Side chain choices in a minibinder against a ketosteroid isomerase-related protein

The target, a ketosteroid isomerase-related protein from Actinomycetes: MDAITWDAPDSDHPARRAARASMTAVSEGRKADWLDLFAPEALIEDPVGPSFLDPSGKGHRGREGTEAFWDDFISTIAGFRFAIADSFANGPCCANVATITTTTHDGATMTIDCVLIYTVDDGGLITSLRAHWEPDRAMATVTKA

The starting minibinder, 63 residues long: SEEIRKENEELKKEVAELKKKFAKTDSEYIKMLISASEWLIENQPSQNSLNVVKRLIKILREE

Co-folded model of the target and the binder:
């Protein structure tokens, strides 16, 4: 079973390529490859706005912020699955209608229905990742076997 | 409303108790449940968010 189920338009576009590369590197646990996808001053907002994951809502900026996002959040997840139901690429951006399923190392699962928006520079490096999802909706799905 | 405020105050006490119970946990799952519960009770509580917190508390008490 592939970690990424792409049931959406997948025509070639630099931002769509970057989105897929990011999801692939996350699902395969390849930190160095994932970090290389981001521009030096990239901003990650996941979720967008203040939340229990980012109380200030300012996001994770730059090389330090990108690495901290991996070390503080991605590394705590044992498995990611991405189901892309729709995908819209315009200009430097790609917006993806997605469901992310996370499994912790303890075996808890959470389902995140979201919109994932990637913006790239002229070289195809991610300058912005905005993940729109609602923490209370996601937490309502948490289960453990 | 007053009902939501009163219930929120009761849930804050339960979350604080559970936070103390699991103060030294290494479990990513338990840390996440406690952190989300604290956020939901402190930030714009609604009946929906309180219902989520009640579910998380039930899960935590079973751990």
């Amino acid at each position: 079973m592939d970690a990424i189920t792409w049931d959406a338009p997948d025509s070639d576009h630099p931002a769509r390529r970057a989105a897929r590369a990011s999801m692939t590197a996350v699902s395969e646990g390849r930190k160095a490859d994932w970090l290389d996808l981001f521009a030096p001053e990239a901003l990650i907002e996941d979720p967008v706005g203040p939340s229990f994951l980012d109380p200030s809502g300012k996001g994770h900026r730059g090389r330090e912020g990108t690495e901290a996002f991996w070390d503080d959040f991605i590394s705590t997840i044992a498995g990611f699955r991405f189901a892309i139901a729709d995908s819209f690429a315009n200009g430097p951006c790609c917006a993806n209608v997605a469901t992310i399923t996370t499994t912790t190392h303890d075996g808890a699962t959470m389902t995140i229905d979201c919109v994932l928006i990637y913006t790239v520079d002229d070289g195809g490096l991610i300058t912005s990742l905005r993940a729109h999802w609602e923490p209370d909706r996601a937490m309502a799905t948490v289960t453990k076997a | 409303s007053e009902e939501i405020r009163k219930e929120n105050e009761e849930l804050k006490k339960e979350v604080a108790e559970l936070k103390k119970k699991f103060a030294k946990t290494d479990s990513e799952y338990i840390k996440m449940l406690i952190s989300a519960s604290e956020w939901l009770i402190e930030n714009q509580p609604s009946q929906n968010s309180l219902n989520v917190v009640k579910r998380l508390i039930k899960i935590l008490r079973e751990e």

The site on the target includes a loop bearing Pro50, Ser51, Phe52 and Pro55, the helical residue Thr76, and a stretch of strand and loop from Thr104 to Met110. It continues across Asp136, Met139 and Ala140 on a helix to Val142 and Lys144 in the following loop. The binder meets this surface mainly with its second and third helices.

All structures and binding effects here are computed, and only experiments could confirm them. Each design is compared with its parent, the best design up to that point.

1. R55V replaces the binder's Arg55, on helix 3, which hydrogen bonds to the target backbone at Ala140 and Val142. For this binder, association is predicted to be disfavored relative to the parent. No reliable bound structure emerges, but valine's side chain cannot form hydrogen bonds, which may explain the loss.

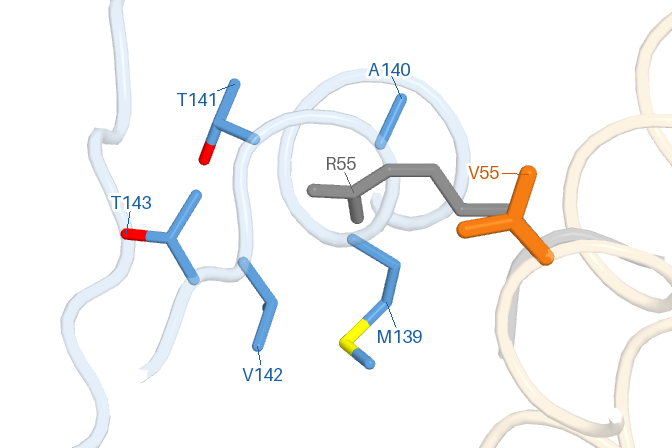
R55V near target residues Met139 to Thr143, with the old side chain in gray, the new one in orange and the target's residues in blue. The close-ups each come from a single predicted structure, whose polar contacts are dashed; the text goes by what most predictions agree on, which may be fewer bonds.

2. R55M exchanges the same hydrogen-bonding arginine for methionine. With R55M in place, modelled binding is weaker than for the parent. The binder's placement is uncertain, though the result suggests that a long side chain is no substitute for a hydrogen bond donor.

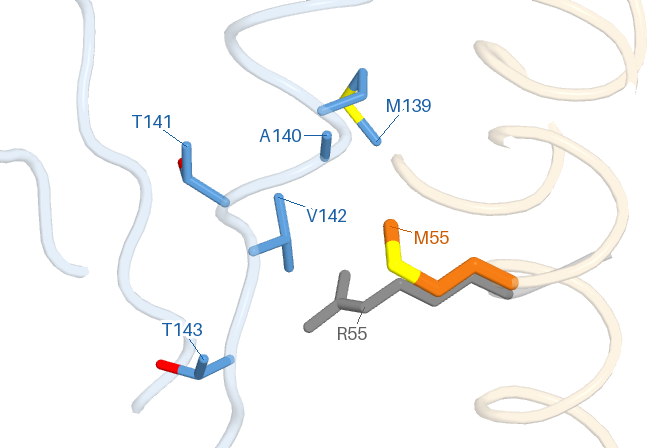
R55M beside the target's Ala140, Val142 and their neighbors.

3. V52W enlarges the binder's Val52, which rests on the target's Met139 from helix 3. In this variant, the binder's hold is predicted to be weaker. The new contacts cannot be assigned with confidence; the indole may simply be too large for the space.

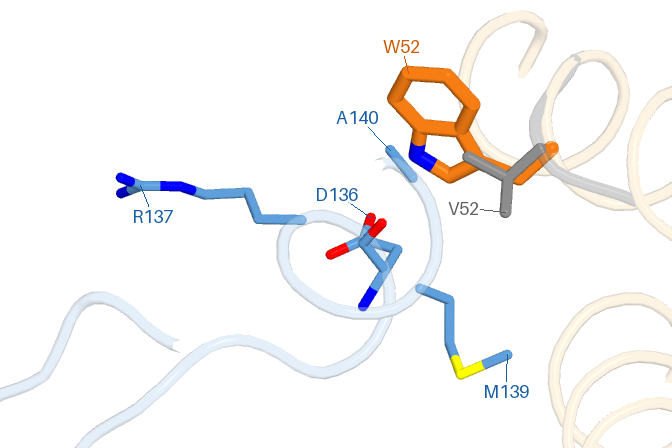
V52W with the target's Asp136, Arg137, Met139 and Ala140.

4. Y29F removes the hydroxyl from the binder's Tyr29, on helix 2. This residue lies against the target's Asp106, Ala108, Val142 and Lys144, and its backbone hydrogen bonds to Asp106. The Y29F variant looks like a better binder than the parent in the prediction, and is carried forward. Phenylalanine keeps those packing partners without the hydrogen bond. The binder's Met32 loses target Val142, while its Glu28 leaves target His105 and the like-charged Asp106. Less charge repulsion, or no longer having to bury a hydroxyl, could account for the gain.

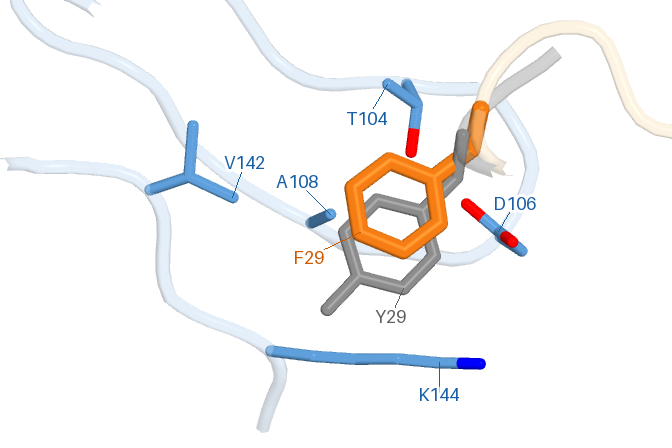
Y29F among the target's Thr104, Asp106, Ala108, Val142 and Lys144.

5. E28P changes the binder's Glu28, which touches the target's Thr76 at the start of helix 2. Computed association is favored over the parent, so E28P/Y29F becomes the new parent. Proline still meets Thr76, and the binder's Ile59 and Glu63 now reach the target's Val142 and Lys144, respectively. Proline suits the first turn of a helix and may steady this end, while also removing a negative charge.

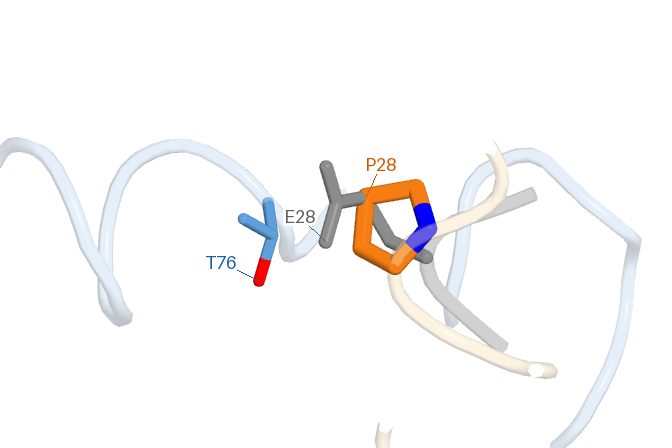
E28P next to the target's Thr76.

6. A36L alters the binder's Ala36, on helix 2, which sits against the target's Phe52 and Met139. With A36L in place, predicted binding is much weaker than for the parent. There is no dependable model of the complex, but leucine plausibly crowds a spot where a methyl group fits.

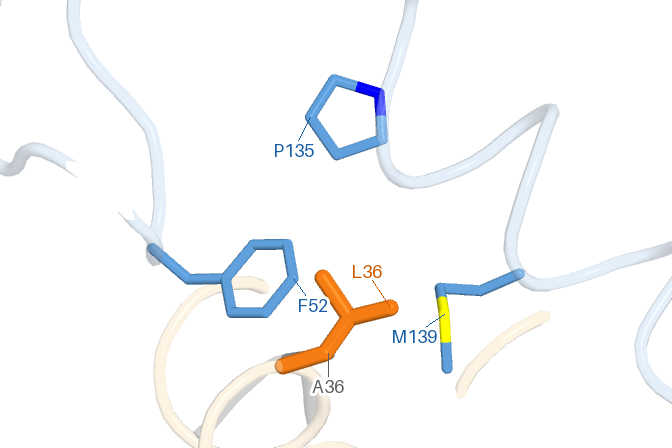
A36L with the target's Phe52, Pro135 and Met139.

7. M32Y replaces the binder's Met32, a helix 2 residue that in this parent also contacts the target's Phe52 and Met139. The binder's hold is computed to be weaker. Tyrosine instead lies against the target's Leu53 and Phe73, hydrogen bonding to Thr76 and the backbone of Asp72. These new interactions apparently fail to repay the loss of methionine's hydrophobic packing.

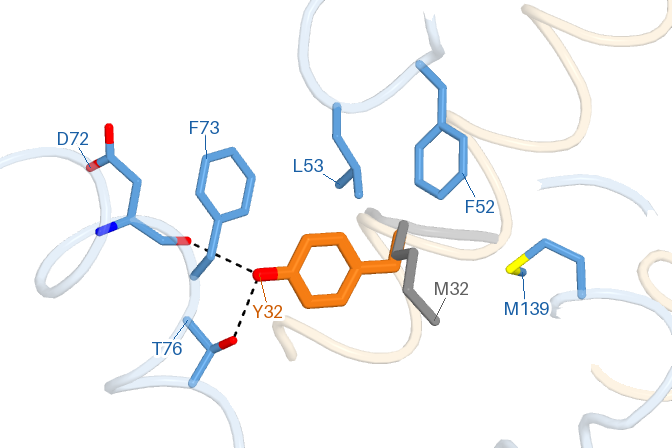
M32Y amid the target's Phe52, Leu53, Asp72, Phe73, Thr76 and Met139.

8. F29R puts arginine in place of the binder's Phe29, now seated on the target's Thr104, Ala108 and Val142. As modelled, the variant looks like a far worse binder than the parent. Its bound arrangement is unresolved, but a charged group probably suits this largely nonpolar patch poorly.

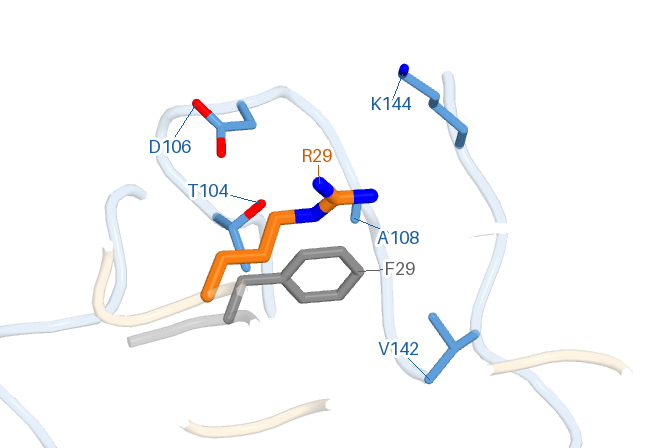
F29R with the target's Thr104, Asp106, Ala108, Val142 and Lys144.

9. S35W changes the binder's Ser35, on helix 2, which only grazes the target's Phe52. For the binder carrying S35W, predicted association is disfavored relative to the parent. Tryptophan does settle against Phe52, so the contacts do not explain the loss.

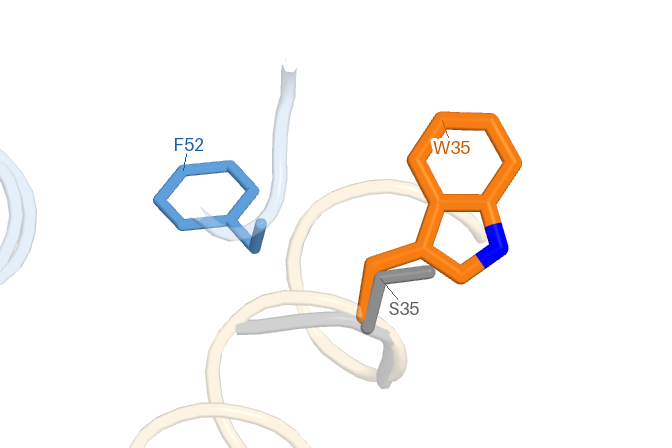
S35W beside the target's Phe52.

10. S35Y places tyrosine at the same lightly engaged serine. With S35Y in place, binding is expected to be much weaker than for the parent. Tyrosine scarcely reaches the target's Phe52. Large aromatics seem unsuited to this position, although the contacts give no clear cause.

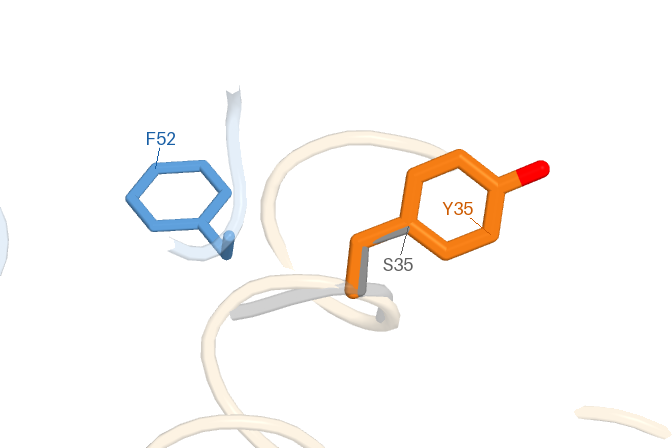
S35Y beside the target's Phe52.

11. A36M lengthens the binder's Ala36 where it meets the target's Phe52 and Met139. In this variant, the modelled hold is much weaker. Methionine keeps both partners and adds the target's Pro135 and Asp136. As with leucine, the extra volume may prevent helix 2 from seating closely, even though it touches more residues.

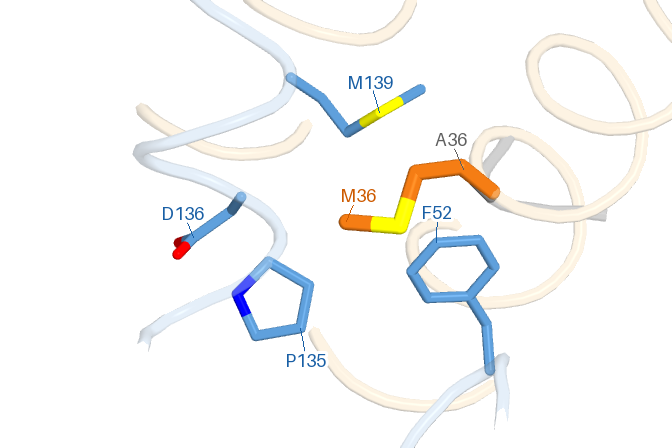
A36M with the target's Phe52, Pro135, Asp136 and Met139.

12. I59K replaces the binder's Ile59, on helix 3, which leans on the target's Val142. The variant is predicted to be a far worse binder than the parent. Lysine hydrogen bonds to the backbone of Val142, and other contacts shift: the binder's Pro28 trades target Thr76 for Thr104, and its Val52 loses target Met139 and Ala140. The lost hydrophobic packing along helix 3 probably outweighs the new bond.

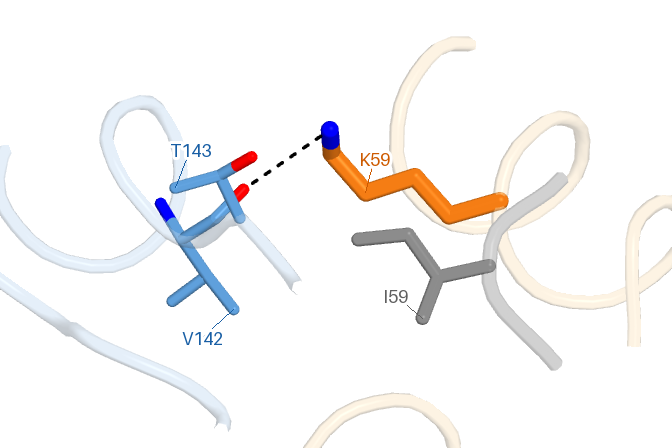
I59K near the target's Val142 and Thr143.

13. L40H changes the binder's Leu40, on helix 2, which touches the target's Asp136. Computed association is strongly disfavored relative to the parent. Histidine keeps that contact, but the binder's Val52 moves from target Met139 and Ala140 to Asp136. The cost may therefore be indirect, through disturbed packing of helix 3.

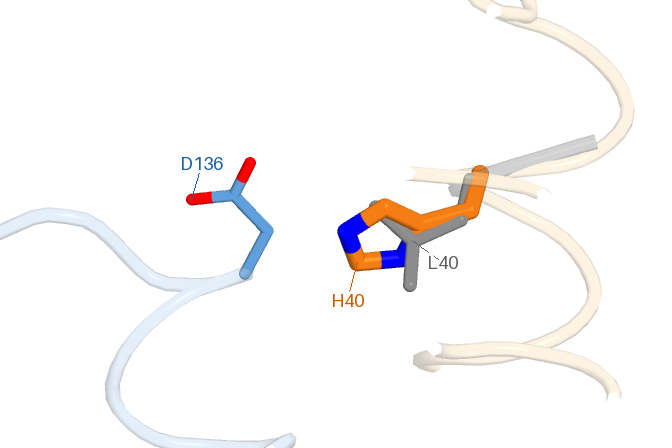
L40H next to the target's Asp136.

14. M32V shortens the binder's Met32, which spans the target's Phe52 and Met139. With M32V in place, predicted binding is much weaker than for the parent. Valine reaches only Met139. Both valine and tyrosine give up Phe52, suggesting that methionine's flexible reach matters.

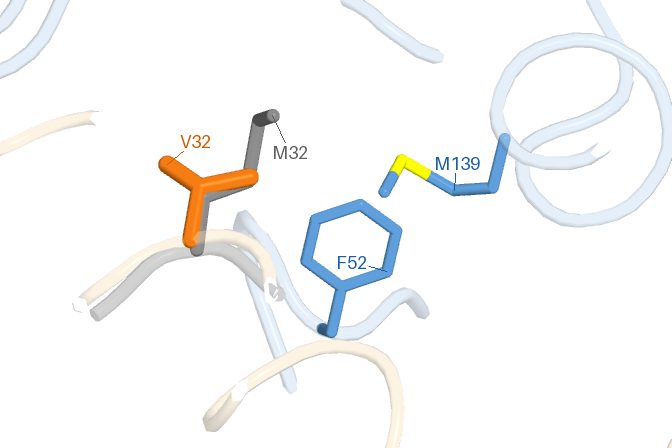
M32V with the target's Phe52 and Met139.

15. R55H replaces the binder's Arg55, which rests on the target's Ala140 and hydrogen bonds to the backbone there and at Val142. The binder's hold is predicted to be stronger, and E28P/Y29F/R55H becomes the parent. Histidine preserves these interactions, as valine and methionine side chains could not, and the binder's Asn48 regains a hydrogen bond to target Asp136 that the starting design had. A less flexible side chain may make the same bonds at a lower entropic cost.

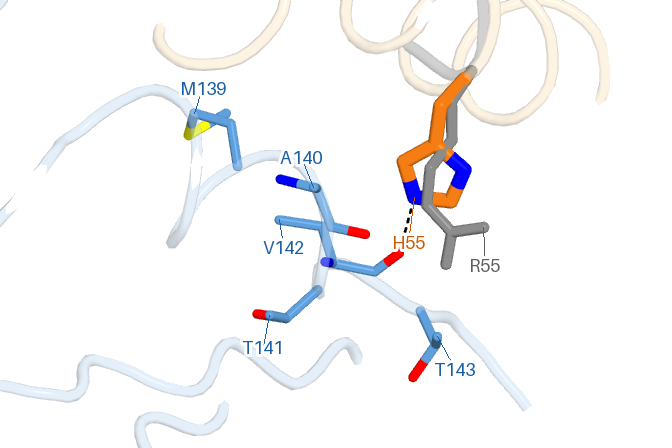
R55H beside the target's Ala140, Val142 and their neighbors.

16. W39I replaces the binder's Trp39, on helix 2, which covers the target's Pro50, Ser51, Phe52 and Pro55. In the prediction, the variant looks like a far worse binder than the parent. Its position on the target is uncertain, but isoleucine lacks the broad, flat face that this loop seems to prefer.

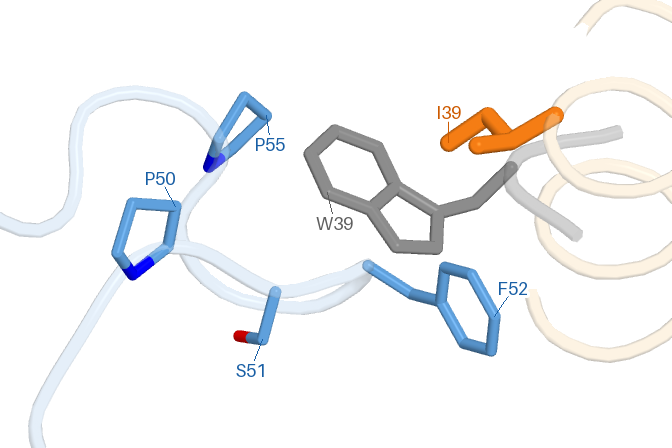
W39I with the target's Pro50, Ser51, Phe52 and Pro55.

17. F29R is now made in the parent carrying His55, where the binder's Phe29 still contacts the target's Thr104, Ala108 and Val142. Predicted association is strongly disfavored relative to the parent. Arginine retains Thr104 and Ala108 and hydrogen bonds to the target backbone at Thr143, but loses Val142. The salt bridge to target Lys144 passes from the binder's Glu63 to its Glu62. Polar contacts appear to be a poor exchange for the ring's packing.

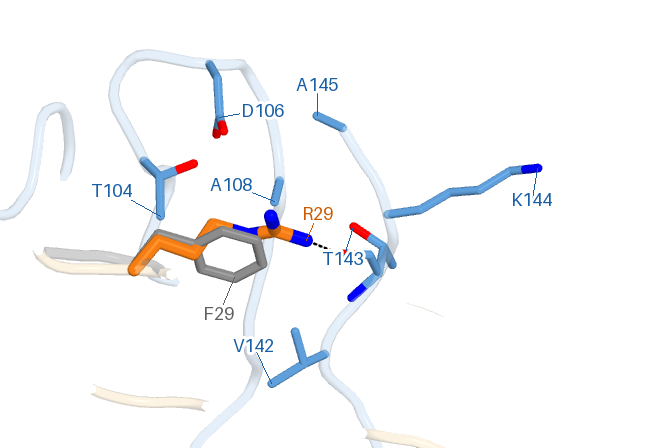
F29R among the target's Thr104, Ala108, Val142, Thr143 and Lys144.

18. A36L is also made in this parent, whose Ala36 remains against the target's Phe52 and Met139. With A36L in place, computed binding is much weaker. Again no trustworthy complex emerges, and crowding remains the likely reason.

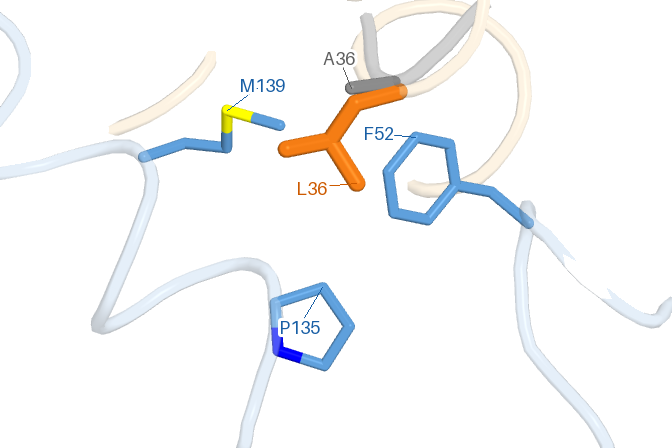
A36L near the target's Phe52, Pro135 and Met139.

19. W39F swaps the binder's Trp39, lying across the target loop from Pro50 to Pro55, for another aromatic. In this variant, the modelled hold is weaker. Phenylalanine keeps the target's Pro50, Ser51 and Phe52 but misses Pro55. The penalty is milder than for isoleucine, suggesting that both aromatic character and ring size count.

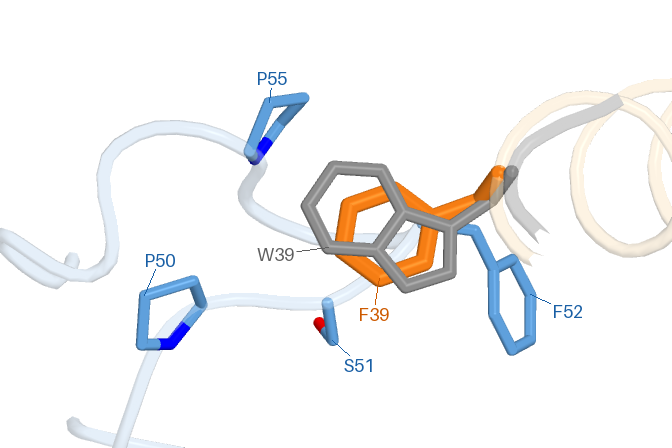
W39F with the target's Pro50, Ser51, Phe52 and Pro55.

The best design overall is E28P/Y29F/R55H, which has a confidently modelled interface and is predicted to bind far better than the start.

Its sequence: SEEIRKENEELKKEVAELKKKFAKTDSPFIKMLISASEWLIENQPSQNSLNVVKHLIKILREE

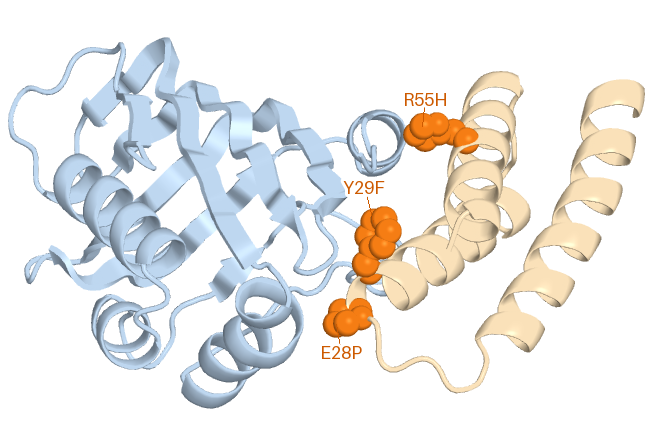
The whole final complex, with the target in pale blue, the binder in pale orange and the side chains of E28P/Y29F/R55H as orange spheres.

Against this target, the predictions favor a closely fitted hydrophobic face on binder helix 2. Its broad Trp39 covers the target loop around Phe52, while its flexible Met32 and small Ala36 each meet target Phe52 and Met139. At the start of that helix, they favor Pro28 against target Thr76 and the nonpolar ring of Phe29 against target Thr104, Ala108 and Val142.

On binder helix 3, they favor a hydrogen-bonding side chain at position 55, with histidine the best of those tried, to engage the target backbone at Ala140 and Val142. The binder's aliphatic Val52, Leu56 and Ile59 pack nearby, and its Asn48 and Glu63 make polar links to target Asp136 and Lys144. The changes predicted to weaken binding, and so to avoid, are added bulk at binder positions 35, 36 and 52, positive charge at 29 or 59, histidine at 40, valine or tyrosine at 32, a smaller side chain at 39 and a nonpolar one at 55.